Burying a greasy side chain against another protein is usually favorable, but burying a polar group costs it its water, and a well-placed partner must make up the loss. This site on RepL, a replication and maintenance protein from Enterobacteriaceae, posed both problems at once. Its strands offered small nonpolar side chains, with hydroxyls, amides and carboxylates close by.

The target sequence: MDNSQIGTPESHEQDNYNFVQVSRAYLKEWRALTRKSPIASEILMYLIENMGRTTNAVVCSYTTLMEITGVSRASVARAAKILKEDRWMQAEKIGNATAYCVN

The starting binder, a nanobody of 121 residues: QVQLVESGGGLVQAGGSLRLSCAASGFISDLYFMYWYRQAPGKEREWVAAILSVGNFTRYADSVKGRFTISRDNAKNTVYLQMNSLKPEDTAVYYCNVNEIINDVRRPGYWGQGTQVTVSA

This is the structural model for those sequences.
């Protein structure tokens, strides 16, 4: 049942890895990002927390990012620009939302 | 609730092509991810491809890049997997899987029952 569920919602202990694996090099670069932009680092954390395991993608609006960070739209936009320019993520506009893909 | 029905599987010689279909019903959102997975006997289910219901977002596993193409027909609520240059190692039961996105939250997924693809040498 645990790994072969068809047509049923997820949530079993064998399939439930309540964690994400990251390399030590990735963490080193992440610390540098945090010094550069704490808000960008927070957004990256949110994206990694919520991304799909296969696609590394999160679909959400700027409103959600403002809510989770507690900062203005302009501050979210600046942080998102840093993430894109420093190649932490890609972003594709999808109607009223954006698909973020973590590198 | 969401229901998924796969079709289009069969027996094909290596180098051949097949097109799989996944017909979906019961959606409450215009925004969802649709996936293809496959499972060979005695192996873990592995991801193959993904498509978002809007826009041009697609992703592929490295093992199928360049050979498989995922596409959609939103009027029919159907997602396709065009499989070209098939190899014996592509032999598996192929499953479609969907996650709806509602209010920026990805909902738990639903699975189809699968369609068998067999690639002979």

All structures and outcomes here were computed, by predicting each complex and assessing its interface, rather than measured. Numbering runs sequentially along each chain and follows no antibody scheme. Target residues are always labelled as such; all others belong to the binder. Each trial was built on the current lead and compared with it, beginning with the starting design.

## Trial 1: G55D+F57G+R59K

All three changes fell in CDR2, where G55 grazed target E92, F57 rested on target T55 and A57, and R59 lay against target C101. With G55D+F57G+R59K, predicted binding weakened sharply, and the starting design remained the lead. No reliable pose emerged. An acid beside target E92 or the loss of an aromatic ring could have hurt, but the changes could not be separated.

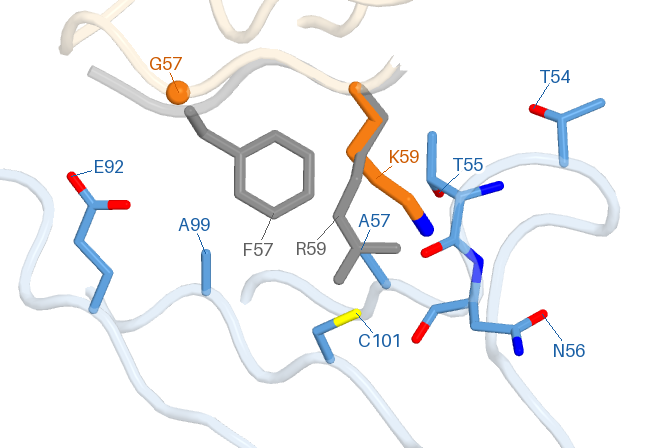
R59K and F57G laid onto the earlier pose near target T55, A57 and C101, with old side chains gray, new ones orange and target residues blue. In every panel, a dashed line is a polar contact in that particular model; the text goes by what most predictions agree on, which may be fewer bonds.

## Trial 2: Y35R+R59E+I101L

Y35 in CDR1 brushed target T54 and T55, R59 met target C101, and I101 in CDR3 sat on target V59. What Y35R+R59E+I101L produced was much weaker predicted binding, so it was dropped. The model could not place the binder with confidence. A new charge, a reversed charge and a reshaped hydrophobic contact were all possible causes.

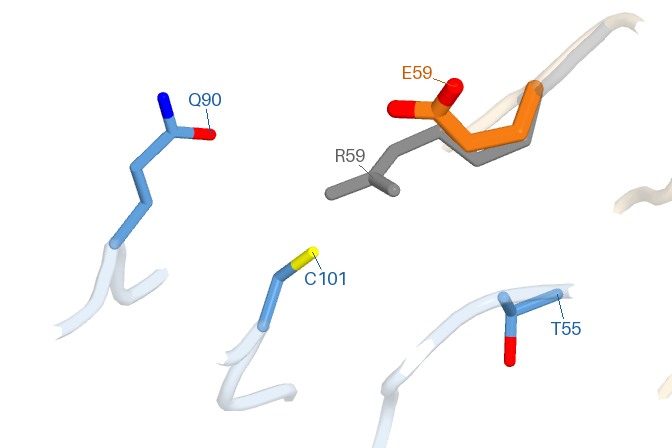
R59E laid onto the earlier pose, near target T55, Q90 and C101.

## Trial 3: G55M

G55 had only a glancing contact with target E92. By prediction, G55M probably impaired binding severely, and it was not kept. The complex had no dependable arrangement. Glycine takes little room and allows backbone angles that other residues resist, and the CDR2 turn may have needed either property.

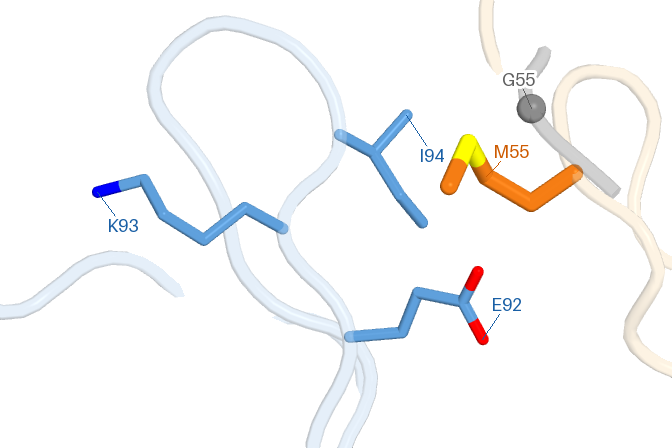
G55M beside target E92, K93 and I94.

## Trial 4: D104M

D104 in CDR3 lay against target C60 and hydrogen-bonded to the backbone of target S61 and the side chains of target S61 and T64. With D104M, modelled binding fell steeply, and the lead stood. No convincing pose was found. A carboxylate can accept several hydrogen bonds at once, and methionine presumably left those target donors without a good partner.

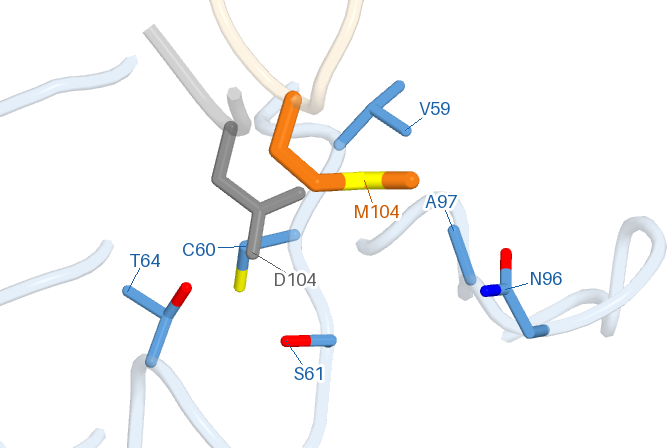
D104M near target C60, S61 and T64.

## Trial 5: L52Y+D104V+P108Y

L52 in CDR2 covered target V59 and I94, D104 engaged target C60, S61 and T64, and P108 in CDR3 made no lasting contact. The computed result of L52Y+D104V+P108Y was far weaker binding, and the set was discarded. Its docking was uncertain. Valine cannot reproduce the aspartate's hydrogen bonds, although either bulky tyrosine might also have interfered.

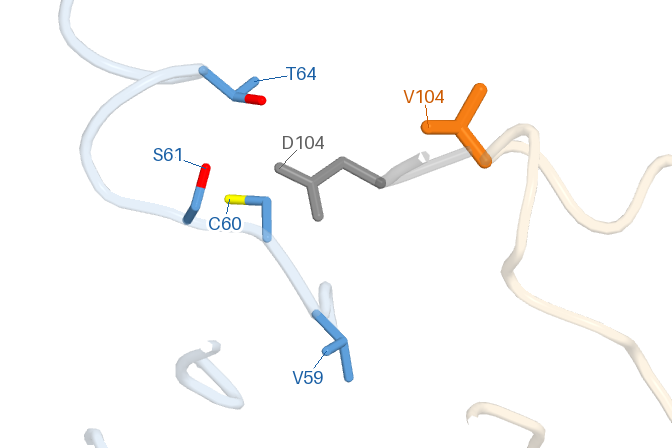
D104V laid onto the earlier pose, near target C60, S61 and T64.

## Trial 6: L31V+N56D+R106P

L31 in CDR1 skimmed target V59 and I94, and N56 in CDR2 formed a backbone hydrogen bond with target E92. R106 in CDR3 lightly touched target N50, M51, G52 and A57. L31V+N56D+R106P probably impaired binding, according to the model, and was set aside. No pose was trustworthy. Repulsion between D56 and target E92 was one candidate cause, and proline's restriction of CDR3 another.

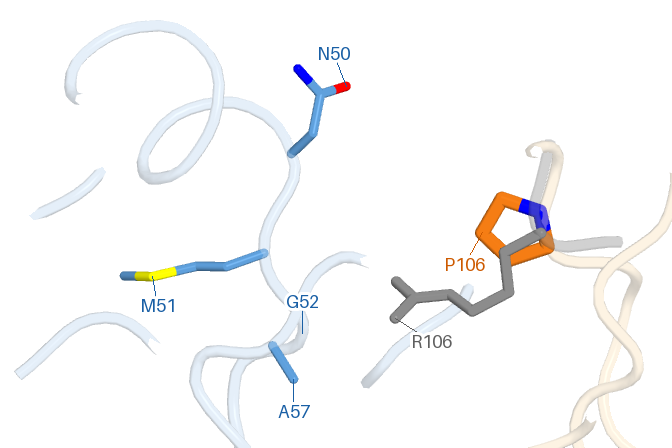
R106P near target N50, M51, G52 and A57.

## Trial 7: L31N

L31 sat at the fringe of the patch formed by target V59 and I94. With L31N, predicted binding dropped heavily, leaving the lead unchanged. The binder found no settled position. Such slight contacts hardly explained the loss, though leucine may have supported the neighboring loops in a way that a polar amide could not.

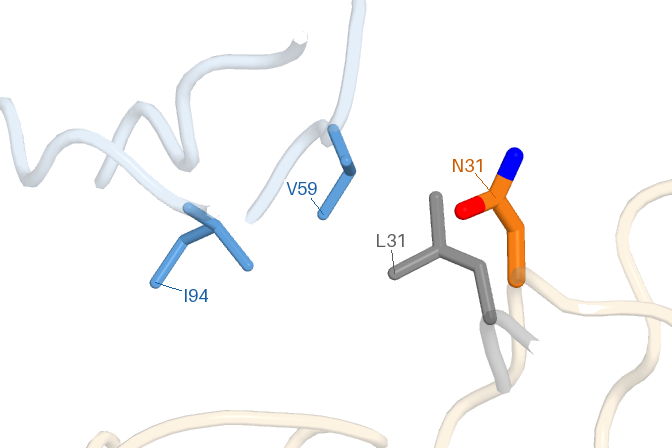
L31N laid onto the earlier pose, beside target V59 and I94.

## Trial 8: N56G

N56 was linked to target E92 by a backbone hydrogen bond. What N56G produced was essentially unaltered predicted binding, and the starting design stayed the lead. The pose shifted, but G56 kept that bond. The asparagine side chain therefore seemed to contribute little.

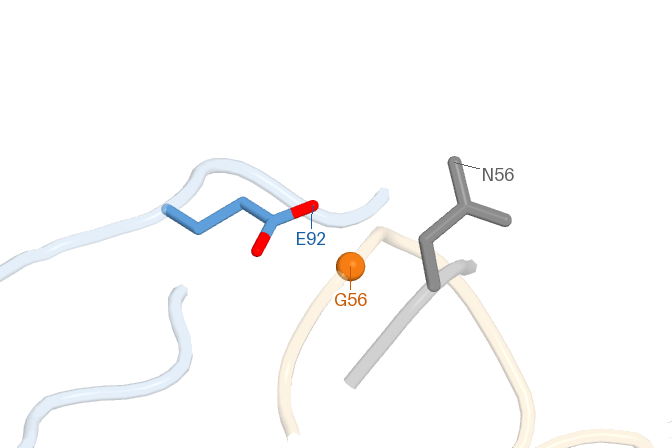
N56G beside target E92.

## Trial 9: P108K

P108 had no persistent partner on the target. In the prediction, P108K probably impaired binding greatly, and it was not adopted. The pose became unreliable, which no lost contact could explain. Proline restricts the backbone, so it may have helped shape CDR3 for its contacts elsewhere.

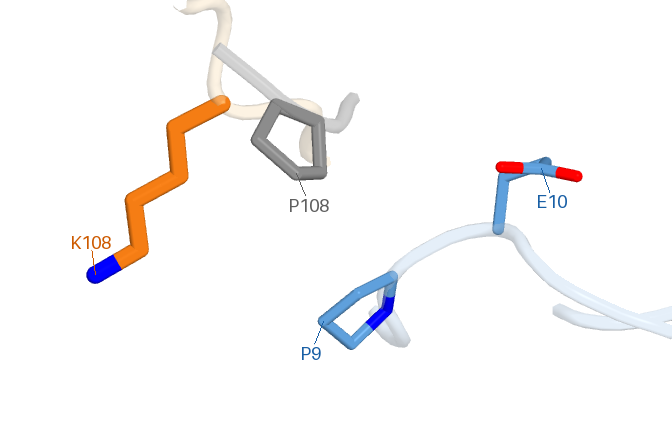
P108K laid onto the earlier pose, near target P9 and E10.

## Trial 10: L31F+F33L+L52E

These residues clustered around target V59. L31 grazed it and target I94, F33 in CDR1 pressed on it and target A57, and L52 bridged it and target I94. With L31F+F33L+L52E, computed binding weakened drastically, and none of the changes was kept. No credible complex resulted. Putting glutamate against nonpolar side chains was a likely cost, though it was never tested alone.

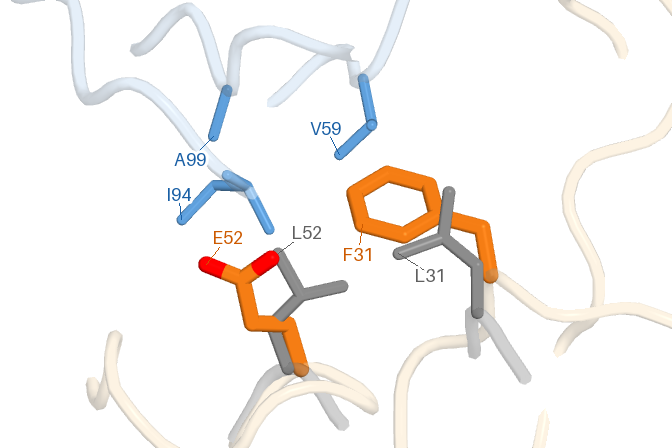
L31F and L52E laid onto the earlier pose, near target V59, I94 and A99.

## Trial 11: F33K

The ring of F33 lay across target A57 and V59. What F33K produced in the model was far weaker binding, so phenylalanine stayed. The binder could not be docked with any certainty. Lysine probably failed twice over, lacking the broad flat face and bringing a charge to residues that could not compensate for it.

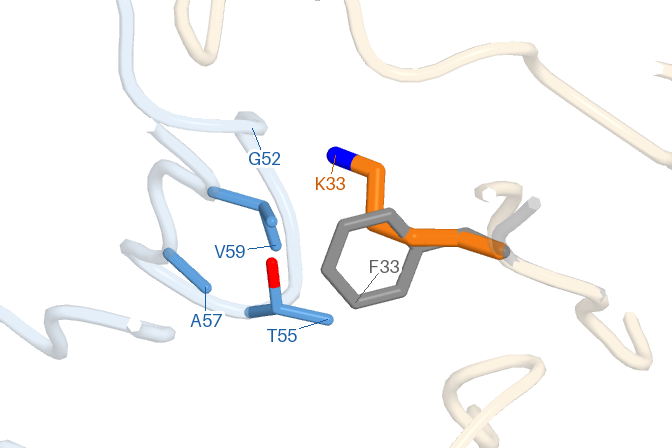
F33K laid onto the earlier pose, near target T55, A57 and V59.

## Trial 12: V54I+N56R+I101V

V54 in CDR2 contacted target I94, N56 had its backbone bond to target E92, and I101 contacted target V59. V54I+N56R+I101V was predicted to impair binding, and the lead held. Without a well-defined pose, there was no evidence that arginine paired with target E92. Adding a carbon at 54 or removing one at 101 may also have spoiled the fit.

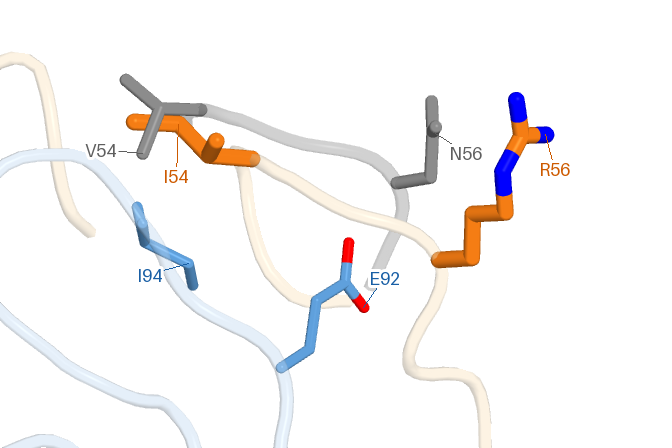
V54I and N56R near target E92 and I94.

## Trial 13: D104H

D104 lay against target C60 and accepted hydrogen bonds from target S61 and T64. With D104H, expected binding declined steeply, and aspartate was retained. The placement of the binder was again doubtful. Histidine can form hydrogen bonds, but its larger, mostly uncharged ring probably could not match two closely spaced carboxylate oxygens. Polarity alone seemed insufficient.

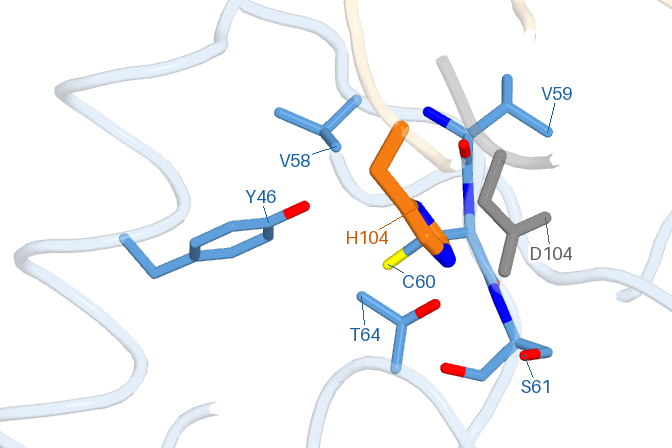
D104H near target V59, C60, S61 and T64.

## Trial 14: N56T

The only link from N56 to the target was its backbone bond with target E92. What N56T produced was tighter predicted binding, and this variant became the current lead.

T56 kept the backbone bond and added a side-chain hydrogen bond to target E92, plausibly because its short side chain held a hydroxyl within reach of the same residue. The pose also shifted. R106 gained a hydrogen bond to the backbone of target N50 and framework W111 met target E10, while L52 left target I94 and R59 left target C101. Some of the benefit may have come from this resettling.

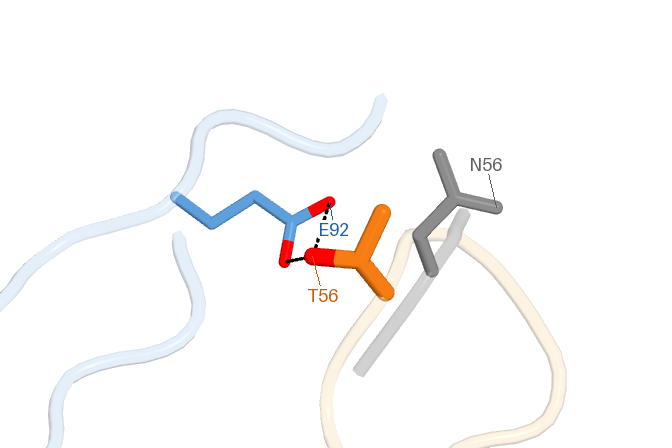
N56T beside target E92.

## Trial 15: F57L+N99D+R106Q

In the current lead, F57 touched target T55, A57 and C101, and N99 in CDR3 brushed target S11, E13 and Q14. R106 hydrogen-bonded to the backbone of target N50 and A57. By prediction, F57L+N99D+R106Q probably improved binding, and all three changes joined T56 in the new lead.

L57 kept only target C101, D99 grazed target E13, and Q106 gave up the backbone bonds for light contact with target E13 and Q14. Elsewhere, F33 traded target A57 for target T55, R59 bonded to the backbone of target T55, T56 nestled against target E92, and W111 lost target E10. The changed residues themselves lost contacts, so the gain perhaps came from their neighbors seating better. No single change could be credited.

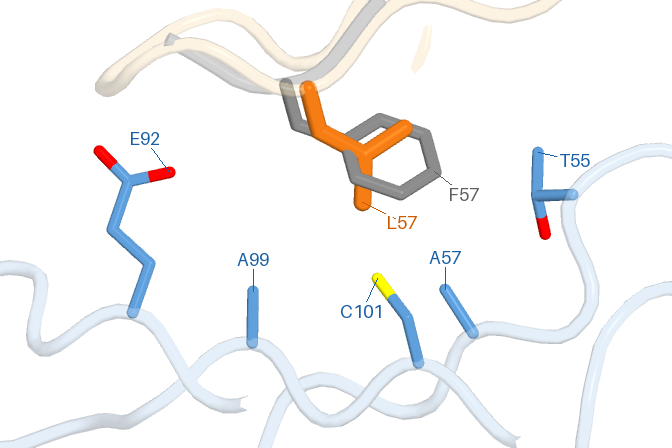
F57L near target T55, A57 and C101.

## Trial 16: T56S+P108D+G109A

T56 lay against target E92 and made two hydrogen bonds to it. In CDR3, P108 just reached target Q14, and G109 had no steady partner. With T56S+P108D+G109A, predicted binding weakened greatly, and the current lead was kept.

The pose moved. S56 preserved both hydrogen bonds but lost the packing, and neither D108 nor A109 held a contact. The missing methyl group may have mattered, as may an altered CDR3 backbone, which would fit the result of P108K.

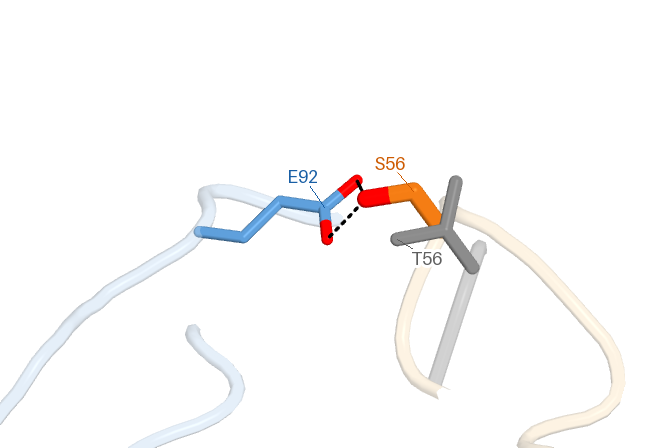
T56S beside target E92.

## Trial 17: G55T

G55 lightly touched target E92 and I94. What G55T produced was much weaker modelled binding, and it was not carried forward.

The binder's T55 did pack against both residues, and in the shifted pose L31 gained target I94 and F33 regained target A57. However, T56 lost both hydrogen bonds and its packing with target E92. A side chain at 55 apparently disturbed the turn, in keeping with the methionine and aspartate variants, and the extra packing did not compensate.

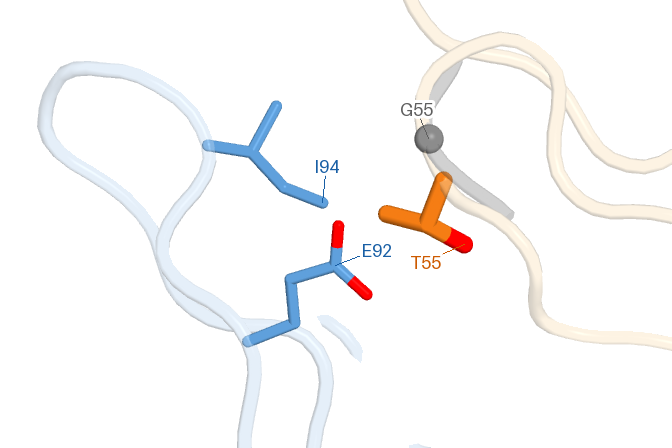
G55T beside target E92 and I94.

## Trial 18: Y35R+D99S+D104E

Y35 now rested on target E13, which D99 also grazed. D104 lay against target C60 and S61 and retained its hydrogen bonds to target S61 and T64. Y35R+D99S+D104E was predicted to impair binding severely, and the lead stayed as it was. No secure pose was obtained. Glutamate preserved the charge at 104 but may have overreached by one carbon. Y35R, also present in trial 2, was another suspect.

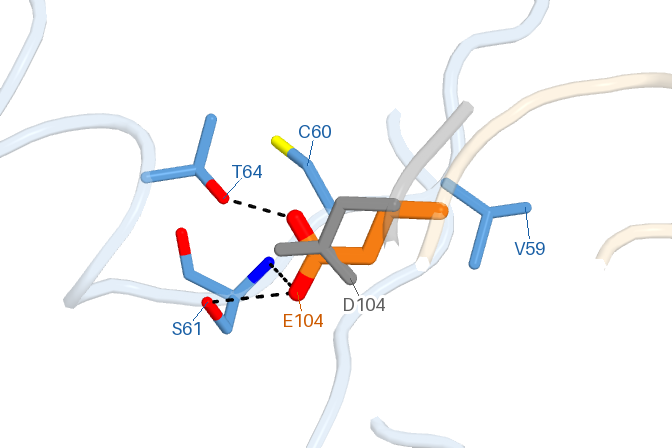
D104E near target C60, S61 and T64.

## The final design and what the target favored

The best design overall carried N56T+F57L+N99D+R106Q. It was predicted to bind far better than the start, although confidence in its modelled interface was only moderate.

The final sequence: QVQLVESGGGLVQAGGSLRLSCAASGFISDLYFMYWYRQAPGKEREWVAAILSVGTLTRYADSVKGRFTISRDNAKNTVYLQMNSLKPEDTAVYYCNVDEIINDVQRPGYWGQGTQVTVSA

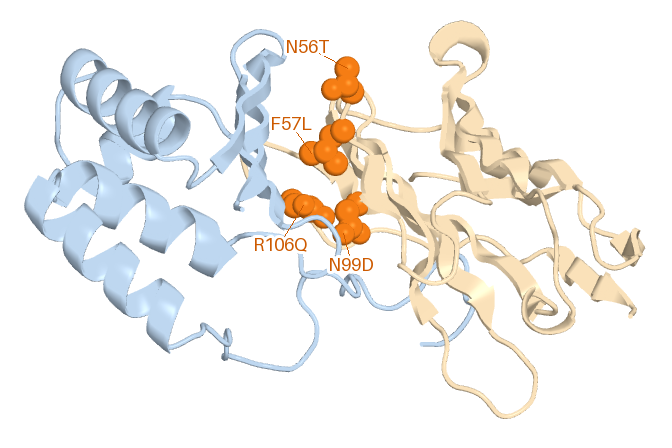
The final complex, with the target pale blue, the binder pale orange and the side chains that differ from the start as orange spheres.

The predictions favored a nonpolar center with short polar side chains at its edges. F33, L52 and I101 covered target V59, V54 met target I94, and L57 met target C101. Around them, Y35 and framework W47 rested on target E13 and T54, and R59 bonded to the backbone of target T55. At one edge, aspartate at 104 best suited target S61 and T64. At the other, threonine at 56 gave target E92 a hydroxyl and a surface to pack against. L57, D99 and Q106 were supported only as a group.

The predictions argued against placing a charge on the nonpolar patch, most clearly at 33, and against replacing D104 or adding a side chain at G55. They also favored keeping L31 and P108, which had little contact with the target but may have held the loops in shape.